Biochemist: The target is a 2EXR domain-containing protein from Leotiomycetes: MFTVFPNLPSELRIKIWQQACYPRTVTLTYTSSTSSFTSSTPPPTLLSVTHESRDEALRIYTLSFGTTSQSPRTYFNPLLDTLYLPRHQEMGYDETLRDFRQLVQDPTGLLNQVRYVAIDHVNVDVKRPWESYNKAVFLRSFKHLDEIALILNADGTGAGDISPLSPTKTTQVKKASQGKLIFEELLIDPERLLKIWYYFRQSFMIEERVLEDVCRDSGREYEAFELPTVRILAKGFEDVAAANAFANGLKAGNHMQAALDMMRS

The starting nanobody, numbered sequentially rather than by an antibody scheme, is: QVQLQESGGGLVQPGGSLRLSCAASGSDISNLRMGWYRQPPGKQREWVATIRSSGKTIYADSVKGRFAISRDNAKNTVYLQMNDLKPEDTAVYYCNATDRKGVSWGQGTQVTVSS

Co-folded model of the target and the binder:
């Protein structure tokens, strides 16, 4: 019987736990009836492996996205995690997105630390009124973003056909929807990506001018928002077998294999 | 694989000042987001300040106007100037470095503000 990990010096064990805190996509949804944010994203597995791994994970992951009505329930690492708010199919990005900063209780200043945000791209033909404005105001909740990901979906919410070179990939994304959510680069016409990117930037700048006018007319201070890097990605789902192998290795005491698997990711 | 070492902590009276340093080795920090965190006695670690590779800074509300984060990429070092210190600033202070793939932490330096 072989168990190498417990015999490692504690400094090496801590390094392994730190490297197991890899980037995640955290999906956040608001429910009006409970006035709360919830997430379908599982909590980080390190919180439930050992006491030592939990202690290290708690140094990085913070329970976040509480409201006046509900304590925070979502673990989030603002240094690495991507915050994803999906579009509501029939309601679009409504005023709850605009009101996000007011709804979220943020006593630790987490929103100012968030680096990565993802929102769904919407074709003009299916965009609802005020949706672009609600997105722009939402993005202003995060003062130090490094990146905004525009997520293309094939589910009829306005993403359109985005994989002319890889129709099998579109089918695989739909079939693999049971795995861990990831965002991945698209193999489509670069000219189409540039048009989506340009449309977003122009739409955002227009909405910022509206916001500036609203602030001036109401006597509120307008602070300019610098648009970060914009990437265009599609939904994908990571192979559940690979993720399960890592988690199973940790729970079964196979720490060496789990650490090696983590280092390859 | 950047390694971080904090220094400059100590005992100071309320209203006093300290300058913390975070020396990095093993990698160049010029393209990294650097931050300071603190862990007060008996409490969880909390964010204090961040400086981006561009030099832009942001602060927690509790320290805004009193603390200043800066970086010297030539010396591979990040600083936290702490002014007008208060007893509630007593904590172990940690720096970190992040990129797209991971986070590196220092070992921490103790700051004690005696009332």

Structural biologist: All the structures and binding outcomes here are computed rather than measured.

Biochemist: Should I prioritize M34A/I58Y when choosing which binders to make?

Structural biologist: No, predicted binding falls. The mutations shorten Met34 in CDR1 and put an aromatic ring in place of Ile58 in CDR2. Neither this variant nor the starting design settles into a reliable position on the target, so contacts cannot explain the drop. The starting design remains the current lead.

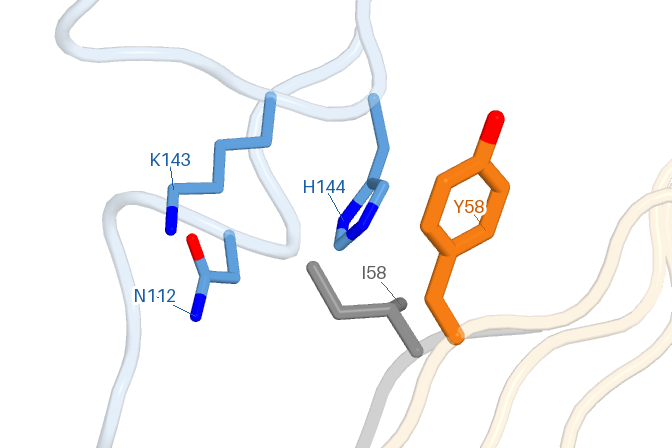
Close-up of I58Y near the target's Asn112, Lys143 and His144, with the old side chain in gray, the new one in orange and target residues in blue. Here and below, any dashes link polar atoms that lie close in one sampled model; only those that persist from model to model count as bonds in the text.

Biochemist: What is the expected outcome of I58M/T98D?

Structural biologist: Probably diminished binding. Position 58 takes a flexible methionine, and position 98 in CDR3 gains a negative charge. The binder's placement is still uncertain, leaving no contacts to interpret, and both mutations are dropped.

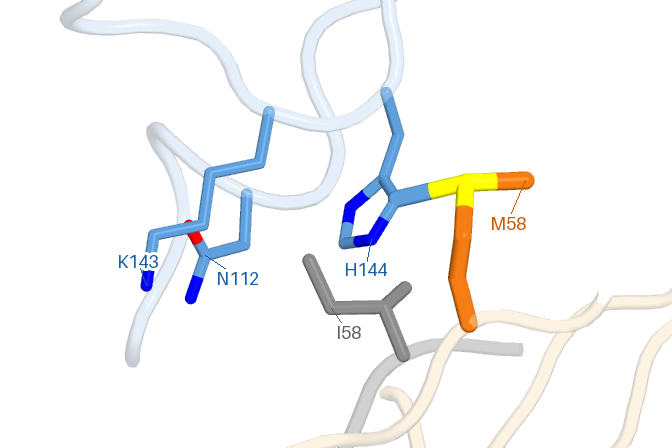
Close-up of I58M with the target's Asn112, Lys143 and His144.

Biochemist: Is T98A/G102A predicted to be the better binder?

Structural biologist: Yes, far better, and the model now places it convincingly. Both changes are in CDR3: Ala98 grazes the target's Leu79 and Arg115, while Ala102 grazes its Gln19 and Leu80. Such light contacts hardly explain so large a gain. Removing a polar, branched side chain beside a leucine may help, as may replacing a flexible glycine, but their effects cannot be separated. This becomes the current lead.

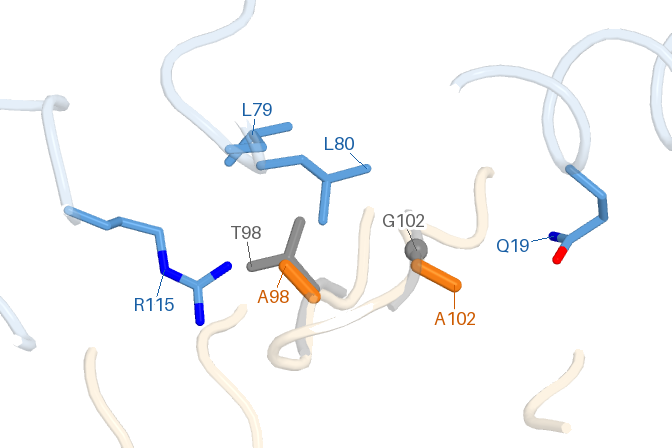
Close-up of T98A/G102A with the target's Gln19, Leu79, Leu80 and Arg115.

Biochemist: Would A98D make it bind any differently from the current lead?

Structural biologist: Yes, it is predicted to bind much more weakly. Where alanine sits lightly against the target's Leu79 and Arg115, aspartate leaves the binder without a dependable placement. The nearby arginine might seem to invite an acid, but I suspect that confining a carboxylate beside the leucine costs more than the attraction repays. Ala98 stays.

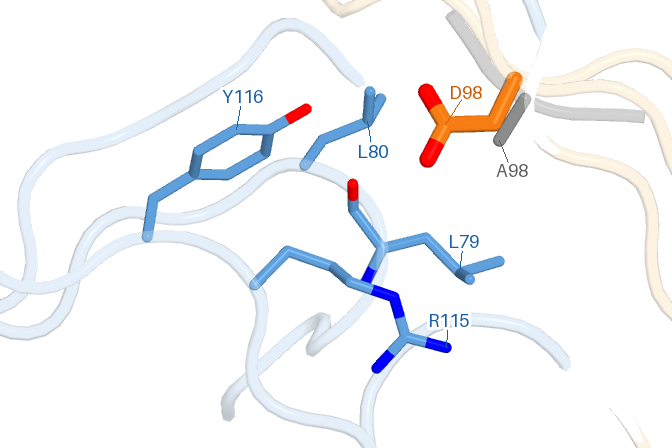
Close-up of A98D with the target's Leu79, Leu80, Arg115 and Tyr116.

Biochemist: What happens to binding with A102R/V103A?

Structural biologist: It likely goes up. The binder's Arg102 only brushes the target's Gln19 and Leu80, as alanine does, and Ala103 keeps valine's packing against the target's Leu79 and Leu80. What is new is that the binder's Asn96 also rests against Leu79. A smaller residue at 103 may let CDR3 settle closer to these leucines, though neither mutation is tested alone. Both join the current lead.

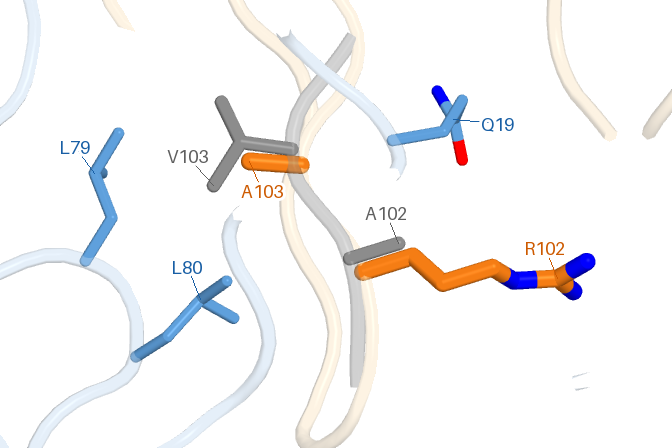
Close-up of A102R/V103A with the target's Gln19, Leu79 and Leu80.

Biochemist: Is R33D/D99R likely to gain or lose affinity?

Structural biologist: It is likely to lose affinity. In CDR1, Arg33 forms a salt bridge with the target's Asp146 and lies against its Arg115 despite their shared charge. Asp33 reverses this, pairing with Arg115 but facing a like charge in Asp146. In CDR3, Asp99 skims the target's Leu79, Leu80 and Tyr116, whereas Arg99 reaches only Tyr116.

The neighbors shift too. The binder's Arg52 moves its hydrogen bond from the target's Leu145 backbone to that of His144 and comes close to Arg115. The binder's Lys101 gains packing on the target's Pro23, but Asn96 loses Leu79. The original charge arrangement seems to fit better, and it is kept.

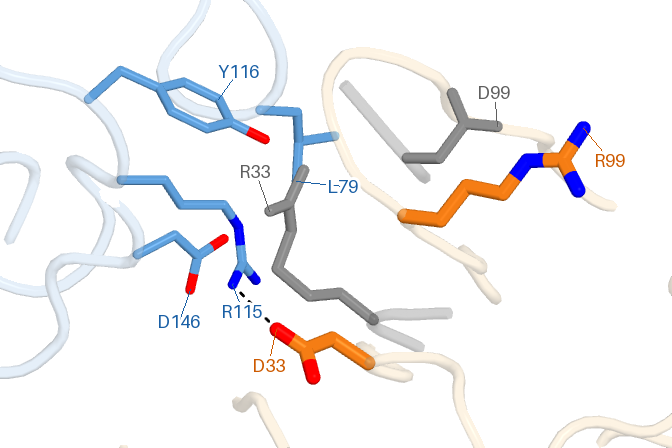
Close-up of R33D/D99R with the target's Leu79, Arg115, Tyr116 and Asp146.

Biochemist: Should R52H/D99F be a priority to make?

Structural biologist: No, predicted binding falls sharply. In the current lead, Arg52 of CDR2 grips a target loop, lying against His144, hydrogen bonding to the Leu145 backbone and forming a salt bridge with Asp146. Histidine is shorter and mostly neutral, while phenylalanine adds bulk where Asp99 makes only glancing contacts. Either could be why the variant has no trustworthy placement, and neither is kept.

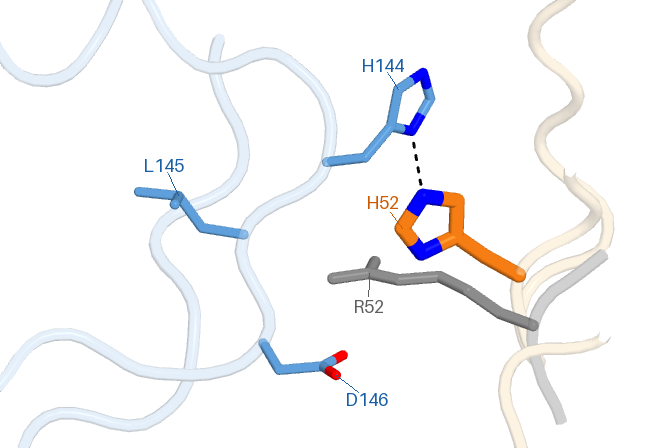
Close-up of R52H with the target's His144, Leu145 and Asp146.

Biochemist: What outcome do you expect from S53P/I58F?

Structural biologist: Probably improved binding. Both are in CDR2, where position 53 makes no lasting contact as either serine or proline. Ile58 lies against the target's Asn112 and His144, and Phe58 keeps only His144. That histidine also gains packing from the binder's framework residue Trp47, and its backbone accepts a hydrogen bond from the binder's Arg52. Aromatic rings may suit the histidine, and proline may stiffen the loop, but the credit belongs to the pair. This is now the current lead.

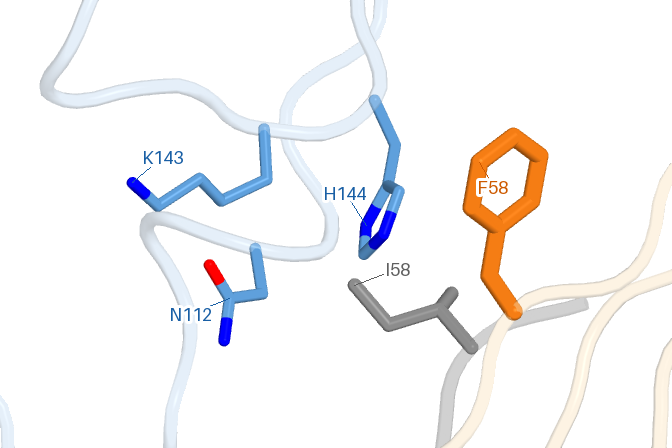
Close-up of I58F with the target's Asn112, Lys143 and His144.

Biochemist: Is A98D/R102Y predicted to bind better?

Structural biologist: No, it is predicted to be much worse. Asp98 replaces a light touch on the target's Leu79 with a salt bridge to its Arg115. Tyr102 packs against the target's Tyr22, where arginine skims Gln19 and Leu80. Those sound like gains, but the binder's Arg52 loses its hydrogen bond to the His144 backbone. Since A98D alone is also strongly unfavorable, it is the likelier cause, salt bridge notwithstanding. The current lead stands.

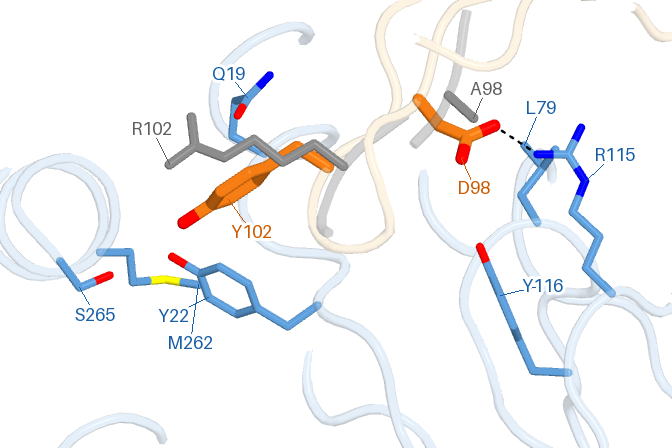
Close-up of A98D/R102Y with target residues including Gln19, Tyr22, Leu79 and Arg115.

Biochemist: Would R52H/R102T change how well it binds?

Structural biologist: Yes, the modelled binding is weaker. The binder's His52 hydrogen bonds to the target's Asp146, but gives up arginine's salt bridge and its bonds to the His144 and Leu145 backbone. Thr102 keeps only a faint contact with the target's Leu80. Both variants carrying His52 fare worse, which suggests that reach and positive charge matter there, although each has a second mutation. Neither change is carried forward.

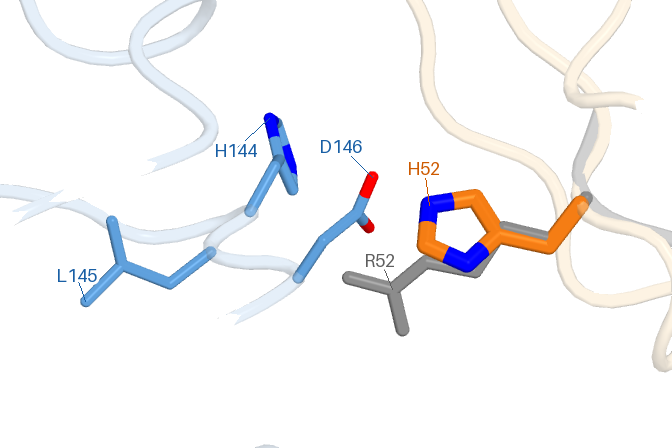
Close-up of R52H with the target's His144, Leu145 and Asp146.

Biochemist: What does F58W/R100I do to binding?

Structural biologist: It likely drops a long way, and the model can no longer place the binder reliably. In CDR3, Arg100 hydrogen bonds to the target's Leu80 backbone and Thr82, lies against Tyr116 and forms a salt bridge with Glu147, though the target's Arg231 is close by. Isoleucine can supply none of those polar interactions. That is a plausible cause, but tryptophan may also be too large where Phe58 meets the target's His144. Phe58 and Arg100 stay.

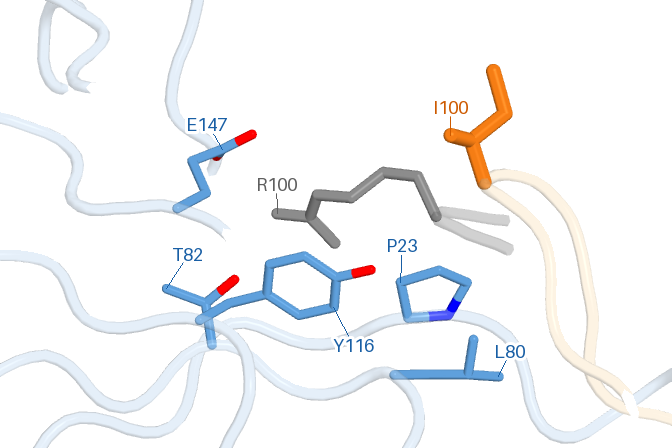
Close-up of R100I, with the variant laid onto the earlier design's pose, showing the target's Pro23, Leu80, Thr82, Tyr116 and Glu147.

Biochemist: Would you expect R33F/R102D to gain or lose affinity?

Structural biologist: It probably loses a great deal, and its position on the target becomes uncertain. In the current lead, Arg33 hydrogen bonds to the target's Leu79 backbone and Tyr116, besides lying against Arg115 and pairing with Asp146. Phenylalanine might preserve the packing, but not the polar bonds. Asp102 also puts an acid where arginine brushes the target's Gln19 and Leu80. I suspect position 33 more, given its richer contacts, but the two are not separated. Both arginines stay.

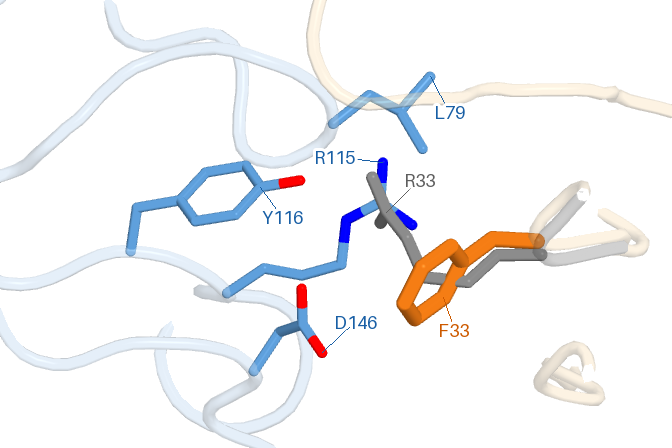
Close-up of R33F with the target's Leu79, Arg115, Tyr116 and Asp146.

Biochemist: Is there a reason to prioritize K101N?

Structural biologist: None in particular, as predicted binding is essentially unchanged. Lysine and asparagine at this CDR3 position both just graze the target's Pro23 and Leu80, so the charge seems to contribute little. The binder's Trp47 loses its packing on the target's His144 with no evident penalty. The current lead keeps Lys101.

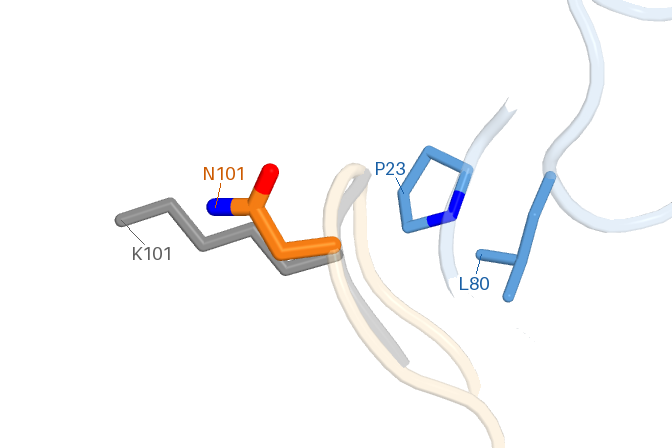
Close-up of K101N with the target's Pro23 and Leu80.

Biochemist: And what is the expected outcome of R52K?

Structural biologist: Probably improved binding. Lysine preserves the salt bridge with the target's Asp146 and the hydrogen bond to the Leu145 backbone. It packs against His144 instead of bonding to its backbone, and the binder's Arg33 takes over that bond, while Trp47 comes away from His144. This is a single mutation, so the gain is its own. My inference is that the slimmer side chain keeps the needed reach and charge while leaving Arg33 more room. Lys52 joins the current lead.

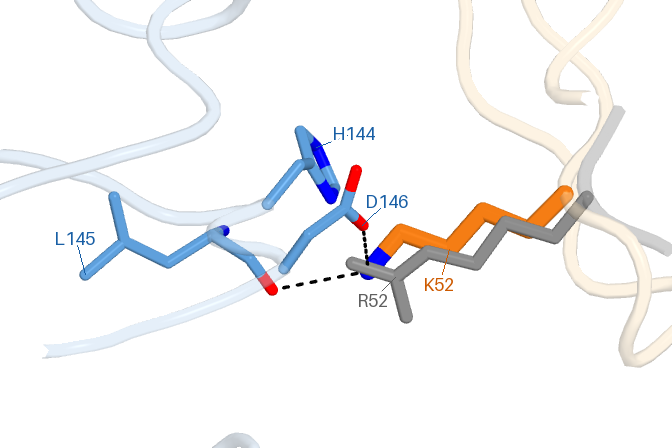
Close-up of R52K with the target's His144, Leu145 and Asp146.

Biochemist: Which design comes out best overall?

Structural biologist: The one carrying R52K/S53P/I58F/T98A/G102R/V103A. It is predicted to bind far better than the starting design, with a confidently modelled interface. Its sequence is: QVQLQESGGGLVQPGGSLRLSCAASGSDISNLRMGWYRQPPGKQREWVATIKPSGKTFYADSVKGRFAISRDNAKNTVYLQMNDLKPEDTAVYYCNAADRKRASWGQGTQVTVSS

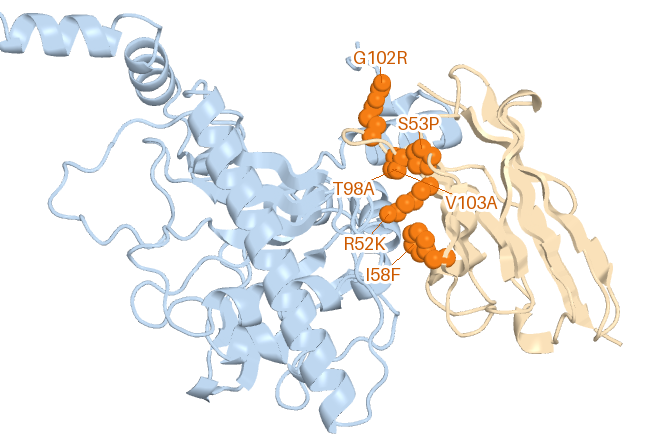
The whole final complex, with the target in pale blue, the binder in pale orange and the side chains that differ from the start as orange spheres.

Biochemist: So what does this target want from a binder?

Structural biologist: The predictions favor long, positively charged side chains at three binder positions. Arg33 and Lys52 share the target's Asp146 and hydrogen bond to the loop backbone just before it, while Arg100 reaches across strand residues Thr82, Tyr116 and Glu147. Around these anchors they favor alanine at 98 and 103, near the target's Leu79 and Leu80, and phenylalanine at 58 against its His144, together with Pro53. The framework contributes too, with Trp47 on the target's Asn112 and Gln113, and Trp105 on its Gln18 and Leu79. Position 101 accepts either lysine or asparagine.

The predictions disfavor aspartate at 98, even when it can pair with the target's Arg115. They also disfavor variants that remove the positive charge at 33, 52 or 100 or replace Asp99, although that evidence comes from paired mutations.